Interviewer: The target is 3-oxoacyl-[acyl-carrier protein] reductase from Pseudomonas, with this sequence: MQAEKQTVLITGGASGIGAAVARLFIGQGAQVAIADIHFEQARALAAELGDNARPFALDVGDAGNVRSLVAQLGKVDVLVNSAGILLNKPFLDTEPEDFERLLRVNLLGTCLVAREAARNMLGRGGRIINVASAAGLLGFPGRTAYAASKGAVIAATRVMALELAEHGILVNAIAPGSVATAMTAATYDERFRRSITASVPLARVASPEEIAEVAVFLASPAASYITGQTFAVDGGMSSTGMTCQSLQQD

The starting design is a minibinder of 68 residues: SGVELEQYLRDSPDWKLISSEEDGTKGTYVYRNPKLGIEITLILDAYFDENGEPSAPAKIKIKKLPSN

Folding the sequences together gives this model.
């Protein structure tokens, strides 16, 4: 009798970290639902990955869309919440609508998908991995709305983990630092490079795969006693005294 | 190209970055020029081409700012 394949739902799965997670789970023989508001990109990735990958259009802030998608999957063993919007805007210029938009996608969207996935996991257990950000741990210029939304994901992760533990559902967050994308590669310049070397002990951006490997680990049997945690995957940026290092060189 | 225009605006003293937003492969950059009374929105859609090289074609929206 063949063991049933793991079913993985990935929001924001069409690009970046989400796409890297999709590729890794496909490589492990999982069934992967690639959910993204950018459906054509999700469809293109699913076609590349083969018959075990299915694309879905998903607005994570739309509760009806979320319920319908999870019902359509039937079984969800792993959820990776990777959908999100990044905003860079000075605090004094940040409007109420900016806060509402970031909170709707980054926080509410994470919670709505996690809630439906958790309902599906009752009686079986499961894994939920929420992608937060190093900006939820450390202050950066221009990131008030973004950091607030991602800090709230970190806080929500703890309560989800506490309440869902009795159901065998483990819930953790990943807090990435700067990650290489087509956008960062296309817009990379000396200003950006100097920023990275001044603030990141490893002196480089992470690959999407380096973040995705942590998500896959947290979904694995090796992580069976890990819940309610936030893993900073940021090259040492949020947890070390890198700034003090540069002052010592005066 | 769109990347070259974004760099030009970023480096220019006459143009002020109002905001940037990223959603998947799409980046949106809003610049204002107070002297000209104009706002430019650059929408870049970045991907790696068949050779592994980055590409970011752009759409540009131009808006006249209100008087006073």
């Amino acid at each position: 009798m063949q063991a049933e394949k793991q079913t993985v739902l990935i929001t924001g799965g069409a690009s970046g970290i989400g796409a890297a997670v999709a590729r890794l789970f496909i490589g492990q023989g999982a069934q992967v639902a690639i959910a993204d508001i950018h459906f054509e990109q999700a469809r293109a990735l699913a076609a590349e990955l083969g018959d075990n990958a299915r694309p879905f259009a998903l607005d994570v802030g739309d509760a009806g869309n979320v319920r319908s998608l999870v019902a359509q999957l039937g079984k969800v063993d792993v959820l990776v919440n990777s959908a999100g919007i990044l905003l860079n805007k000075p605090f004094l210029d940040t409007e109420p609508e900016d806060f509402e938009r970031l909170l709707r996608v980054n926080l509410l969207g994470t919670c709505l998908v996690a809630r439906e996935a958790a309902r599906n996991m009752l009686g079986r257990g499961g894994r939920i991995i929420n992608v937060a950000s190093a900006a939820g741990l450390l202050g950066f210029p221009g990131r008030t709305a973004y950091a607030a939304s991602k800090g709230a994901v970190i806080a929500a992760t703890r309560v989800m983990a506490l309440e869902l533990a009795e159901h065998g559902i483990l819930v953790n967050a990943i807090a990435p630092g700067s990650v290489a994308t087509a956008m960062t590669a296309a817009t990379y310049d000396e200003r950006f490079r100097r920023s990275i070397t001044a603030s990141v002990p490893l002196a480089r951006v992470a690959s999407p795969e380096e973040i995705a490997e942590v998500a896959v680990f947290l979904a694995s049997p090796a992580a069976s006693y890990i819940t309610g945690q936030t893993f900073a995957v940021d090259g040492g940026m949020s947890s070390t005294g890198m700034t003090c290092q540069s002052l010592q060189q005066d | 190209s769109g990347v070259e225009l974004e760099q030009y605006l970023r480096d220019s003293p006459d143009w002020k970055l109002i905001s940037s937003e990223e959603d998947g492969t799409k980046g949106t950059y809003v610049y204002r020029n107070p002297k000209l009374g104009i706002e430019i929105t650059l929408i870049l859609d970045a991907y790696f081409d068949e050779n592994g090289e980055p590409s970011a074609p752009a759409k540009i929206k131009i808006k006249k700012l209100p008087s006073n």

Where do they meet?

Designer: The binder's first strand pairs with the target strand running from Leu86 to Asn88, with target Ile85, His38 and Arg101 alongside. Other binder side chains cover a helical patch formed by target Ala182, Met183, Ala185 and Ala186. These structures and all effects on binding are computed predictions, untested by experiment.

Interviewer: What happens on changing binder lysine 26 to glutamate?

Designer: Predicted affinity is about the same, so the start remains the working design. Lys26, on the second strand, has no consistent target partner, and glutamate only grazes target Met183. Binder Asp23 picks up packing against target His38, but reversing the charge seems to matter little.

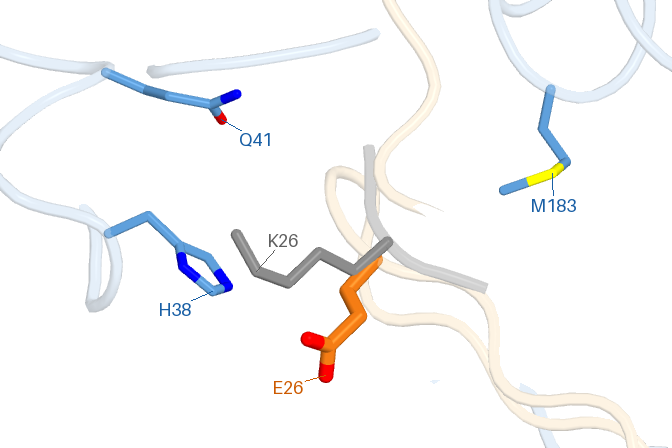
Lysine 26 to glutamate, with the old side chain gray, the new one orange, and target His38, Gln41 and Met183 blue. Only one of the repeated predictions is pictured each time, with dashes for its possible hydrogen bonds; the description keeps to bonds found in a majority of the models.

Interviewer: And valine 3 to isoleucine, in the first helix?

Designer: That candidate scores level with the working design and is set aside. Both side chains rest on target Ala186, and the extra carbon finds no new partner.

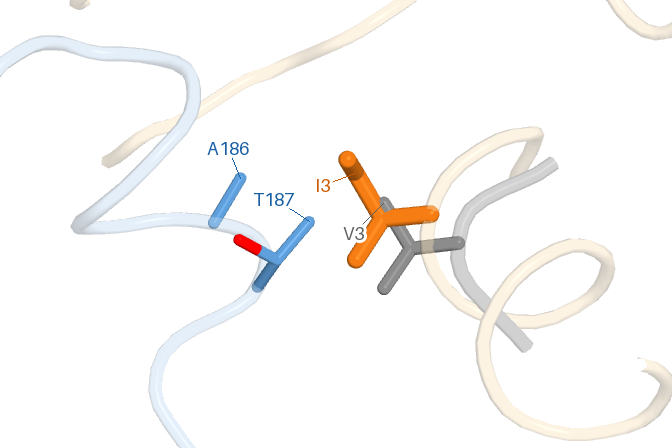
Valine 3 to isoleucine, beside target Ala186 and Thr187.

Interviewer: How does aspartate 45 to serine fare?

Designer: It is a large predicted loss. Asp45, on the third strand, only brushes target Gln41, yet with serine the binder cannot be placed reliably. So light a contact does not explain the result. The aspartate may help shape the binder itself, and it stays.

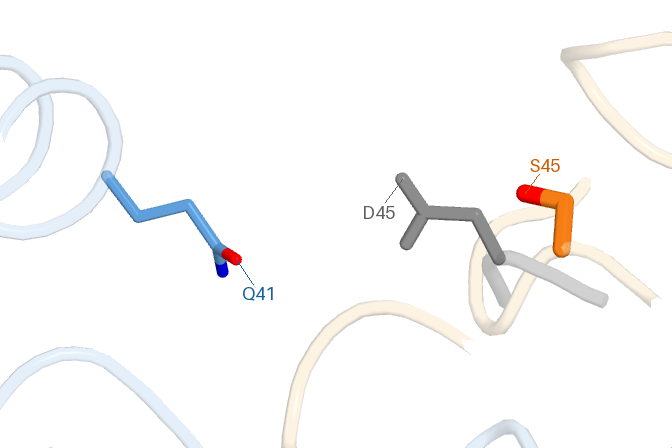
Aspartate 45 to serine, near target Gln41.

Interviewer: What about threonine 25 to isoleucine?

Designer: Expected affinity hardly moves, and threonine is retained. This loop residue gives up a hydrogen bond to target Gln41 and instead lies against target Ser15, His38 and Gln41. Binder Asp23 and Tyr47 also gain packing, against His38 and Gln41 respectively. The added contact may roughly repay the lost bond.

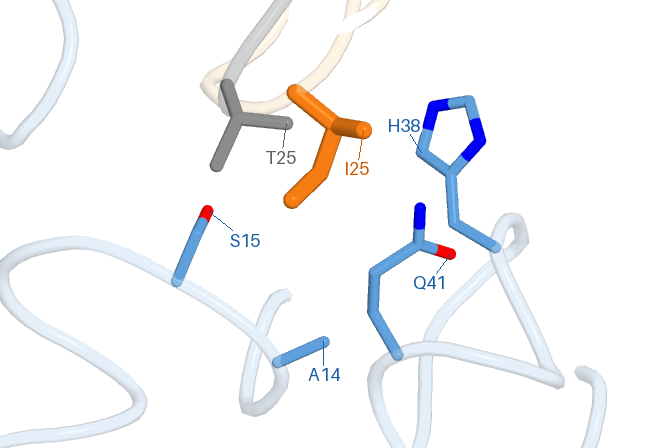
Threonine 25 to isoleucine, with target Ser15, His38 and Gln41.

Interviewer: On the first strand, what does glutamate 21 to tyrosine do?

Designer: It is expected to reduce affinity, so glutamate stays. Glu21 lies against target Ile85 and forms a salt bridge with target Arg101, whereas the tyrosine candidate has no dependable placement. A neutral ring cannot supply that charge pairing, which is a plausible cause.

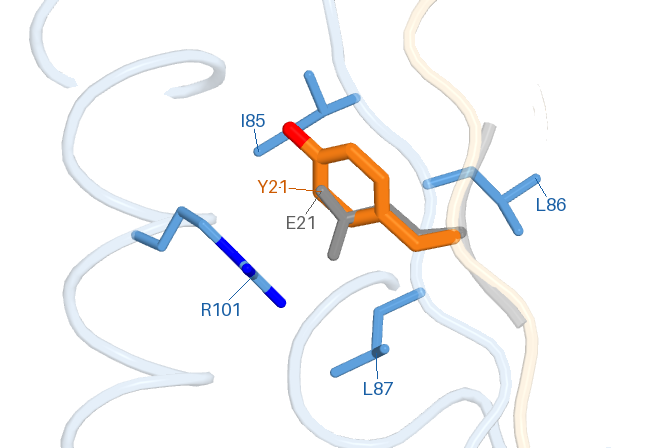
Glutamate 21 to tyrosine, with target Ile85, Leu86, Leu87 and Arg101.

Interviewer: And valine 3 to leucine?

Designer: There is no appreciable predicted change, and valine remains. Leucine meets the same target Ala186, while binder Lys26 gains contact with target His38. Valine, isoleucine and leucine appear to cover that small nonpolar side chain about equally well.

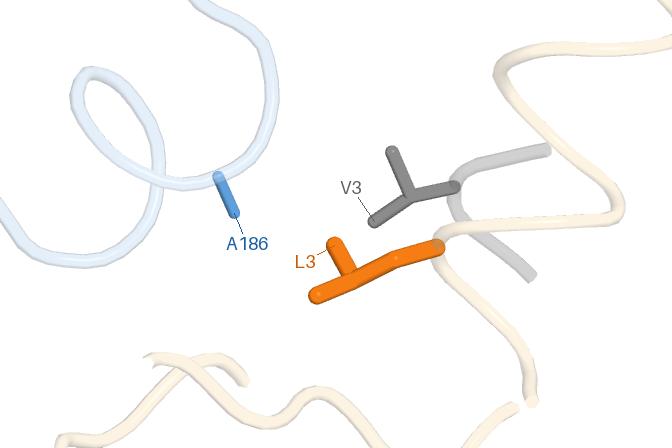
Valine 3 to leucine, beside target Ala186.

Interviewer: What comes of tyrosine 47 to phenylalanine?

Designer: The candidate scores far below the working design and is dropped. Tyr47, on the fourth strand, makes only glancing contact with target Ala182, but without its hydroxyl the binder's position becomes uncertain. The interface offers no explanation, though the hydroxyl could matter within the binder.

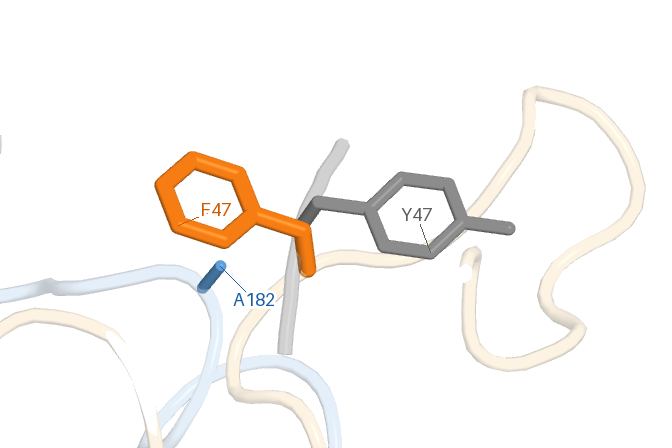
Tyrosine 47 to phenylalanine, overlaid on the earlier design's pose near target Ala182.

Interviewer: Suppose valine 3 to isoleucine comes together with serine 20 to asparagine?

Designer: That makes a much poorer predicted binder, and neither replacement is kept. In the working design, Val3 touches target Ala186 and Ser20 shares a backbone hydrogen bond with target Asn88. The candidate's arrangement is too uncertain to assign contacts. Since isoleucine alone is neutral, suspicion falls on asparagine or the combination. Asparagine generally favors strands less than serine does, which might unsettle the pairing.

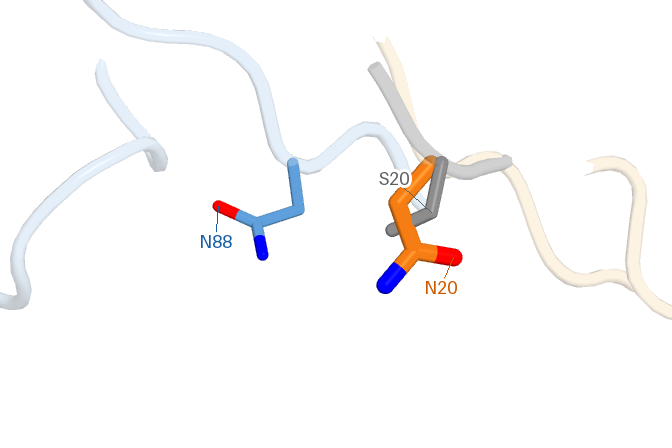
Serine 20 to asparagine, overlaid on the earlier design's pose beside target Asn88.

Interviewer: How about glutamate 22 to aspartate?

Designer: It is a predicted loss, so Glu22 remains. Its backbone hydrogen bonds to that of target Leu86, while the aspartate candidate has no clear docking position. The charge is unchanged, so the likelier causes are aspartate's shorter reach or its weaker preference for strands. A side chain can matter even where the bond comes from the backbone.

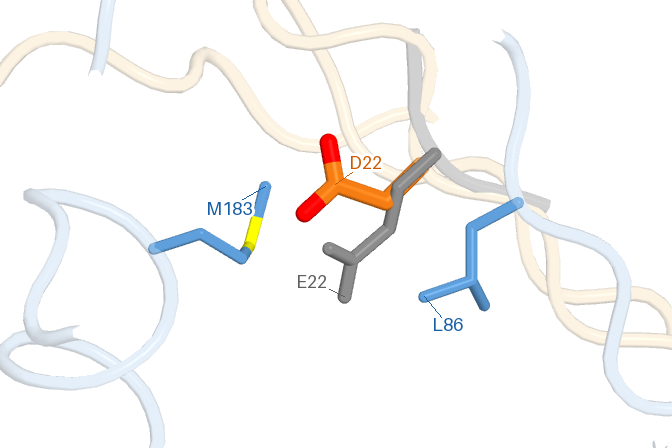
Glutamate 22 to aspartate, overlaid on the earlier design's pose with target Leu86 and Met183.

Interviewer: What does alanine 46 to phenylalanine do?

Designer: It is expected to enhance affinity, and this becomes the working design. From its loop, alanine touches target Ala182 and Met183. Phenylalanine keeps both and reaches Ala186, probably burying more of the nonpolar helix face, where small alanines leave room for a ring. Elsewhere, binder Asp23 and Thr25 gain packing against target His38, and the backbone of binder Gly24 hydrogen bonds to target Ser15.

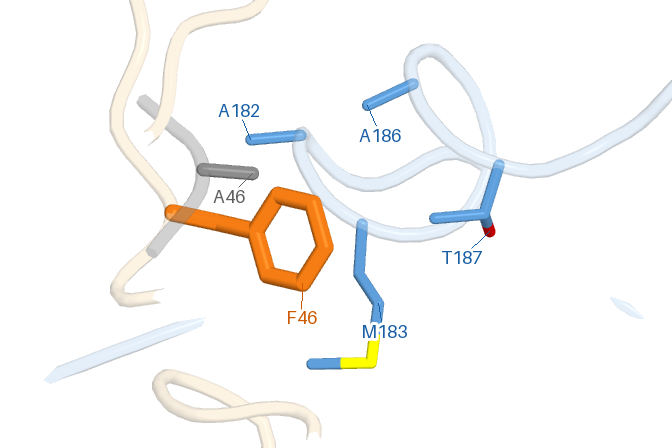
Alanine 46 to phenylalanine, with target Ala182, Met183 and Ala186.

Interviewer: And from there, phenylalanine 46 to arginine?

Designer: That scores far below the working design, so phenylalanine stays. The ring's fit against target Ala182, Met183 and Ala186 gives way to a complex that cannot be modelled with confidence. Presumably a charged group is costly to bury on this nonpolar patch, which accepts both alanine and phenylalanine.

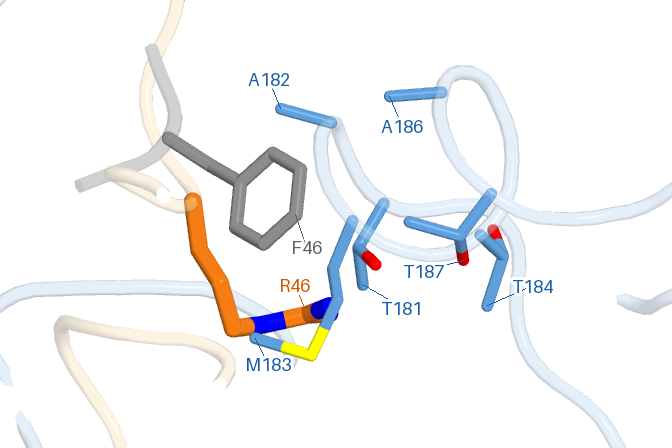
Phenylalanine 46 to arginine, overlaid on the earlier design's pose by target Ala182, Met183 and Ala186.

Interviewer: What about aspartate 23 to arginine, on the first strand?

Designer: This is a better predicted binder, and Arg23 is carried forward with Phe46. Aspartate touches and hydrogen bonds to target His38, whereas arginine lies against target Ile37, Ile85 and Val105. The bond from binder Gly24 to target Ser15 goes, as does the packing of binder Thr25 against target His38 and Gln41. No salt bridge appears, so the benefit may come from arginine's hydrocarbon stem meeting nonpolar neighbors, or from removing aspartate's charge.

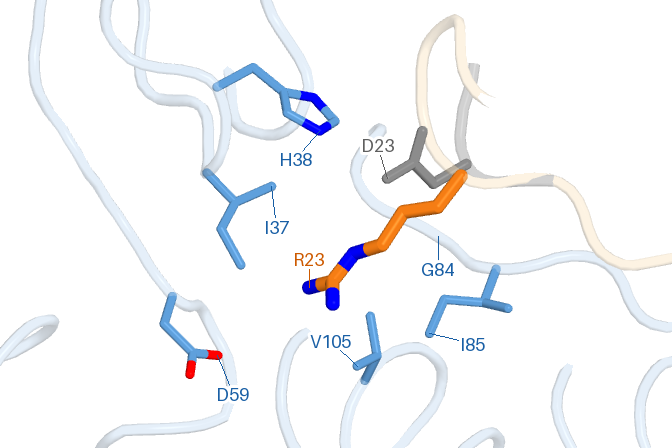
Aspartate 23 to arginine, among target Ile37, His38, Asp59, Ile85 and Val105.

Interviewer: How do serine 20 to arginine and proline 54 to phenylalanine fare together?

Designer: The pair is expected to reduce affinity and is not adopted. Arg20 preserves the backbone bond to target Asn88 and adds packing there, but brings its positive charge close to target Arg143. On the fifth strand, Pro54 covers target Ala185 and Ala186, while phenylalanine meets only Ala186. Binder Phe48 also loses contact with target Thr181. Repulsion, a poorer fit on the helix, or both could be responsible.

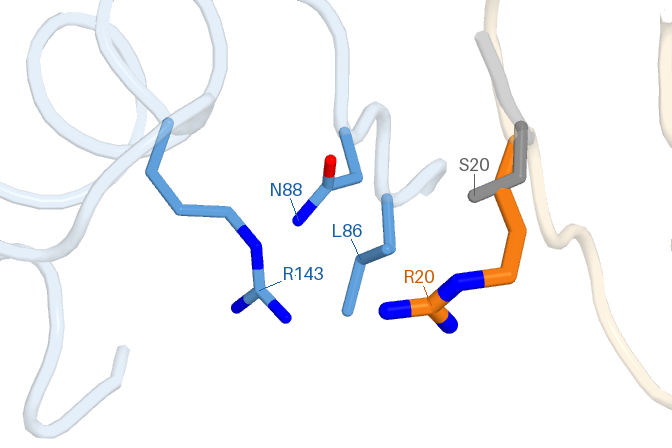
Serine 20 to arginine, with target Leu86, Asn88 and Arg143.

Interviewer: And glutamate 6 to serine with lysine 26 to phenylalanine?

Designer: Predicted binding is essentially unchanged, and the working design stands. Glu6, in the first helix, skims target Thr187, and serine has no lasting contact. Lys26 by now rests on target His38, and phenylalanine does likewise, so the ring adds no new partner.

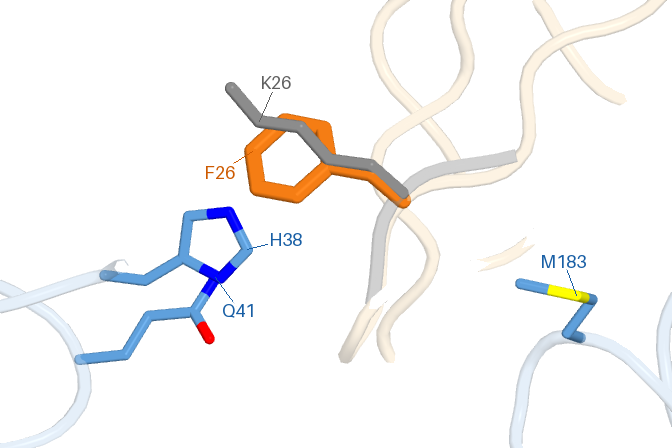
Lysine 26 to phenylalanine, near target His38, Gln41 and Met183.

Interviewer: What happens with arginine 23 to leucine?

Designer: It scores about even with the working design, which keeps arginine. Arg23 packs against target Ile37, Ile85 and Val105, while leucine only brushes Ile37, His38, Gly84 and Ile85. That argues against arginine's charge or closer packing being essential. Its advantage over aspartate may lie mostly in taking a carboxylate away from this largely nonpolar spot.

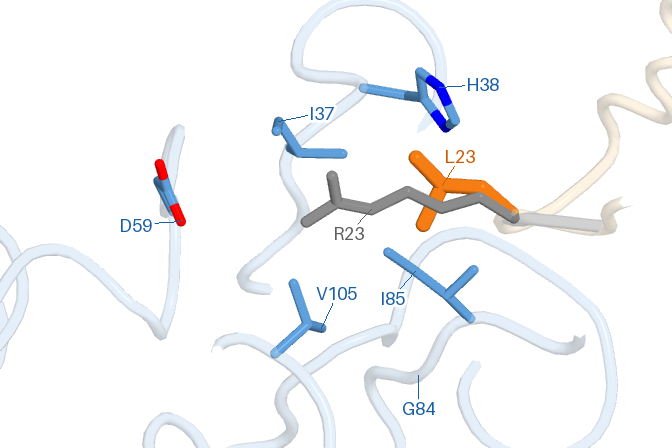
Arginine 23 to leucine, among target Ile37, His38, Gly84, Ile85 and Val105.

Interviewer: What about glutamate 6 to leucine with leucine 17 to phenylalanine?

Designer: Together they give a predicted gain, and both are kept. Leu6 grazes target Thr187 just as glutamate does. On the first strand, Leu17 has no regular partner, but phenylalanine settles against target Asn88. Binder Gln7 also gains a hydrogen bond to the backbone of target Ala186, and binder Arg10 adds packing against target Asp189. The ring may extend the strand interface, and leucine may adjust how the helix sits, but their contributions cannot be separated.

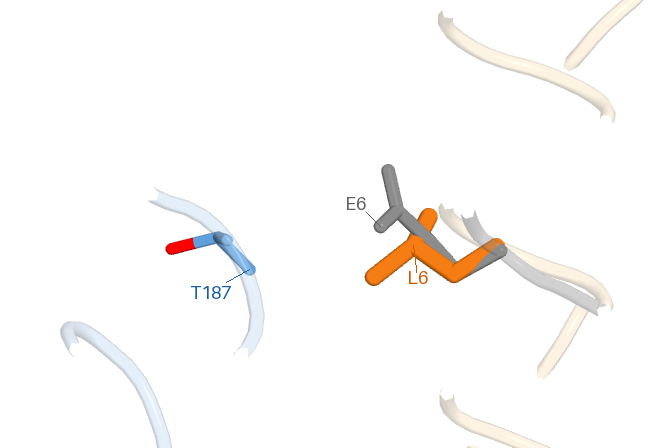
Glutamate 6 to leucine, beside target Thr187.

Interviewer: Which design comes out best overall?

Designer: The one combining alanine 46 to phenylalanine, aspartate 23 to arginine, glutamate 6 to leucine and leucine 17 to phenylalanine. It is a far better predicted binder than the start, with a confidently modelled interface. Its sequence is: SGVELLQYLRDSPDWKFISSEERGTKGTYVYRNPKLGIEITLILDFYFDENGEPSAPAKIKIKKLPSN

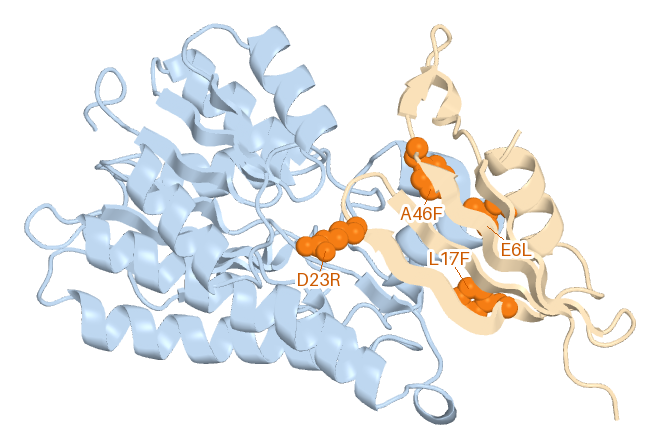
The whole final complex, with the target pale blue, the binder pale orange and side chains that differ from the start as orange spheres.

Interviewer: So what does this target want from a binder?

Designer: The predictions favor a paired strand, with binder Ser20 and Glu22 bonded to the backbones of target Asn88 and Leu86, and an acidic residue at 21 facing target Arg101. They also favor nonpolar cover for the target helix from Ala182 to Ala186. Phenylalanine does best of the residues tried at binder position 46, alongside Phe48, Pro54 and a branched aliphatic residue at 3.

At binder position 23, arginine or leucine is preferred to aspartate near target Ile37 and Ile85. Binder Leu6 and Phe17 are supported as a pair, and binder Arg10 supplies a salt bridge to target Asp189.

The predictions argue against arginine at 46, tyrosine at 21, aspartate at 22, probably asparagine at 20, and Arg20 combined with Phe54. They also favor leaving binder Asp45 and Tyr47 in place, since light contact with the target does not mean a residue is free to change.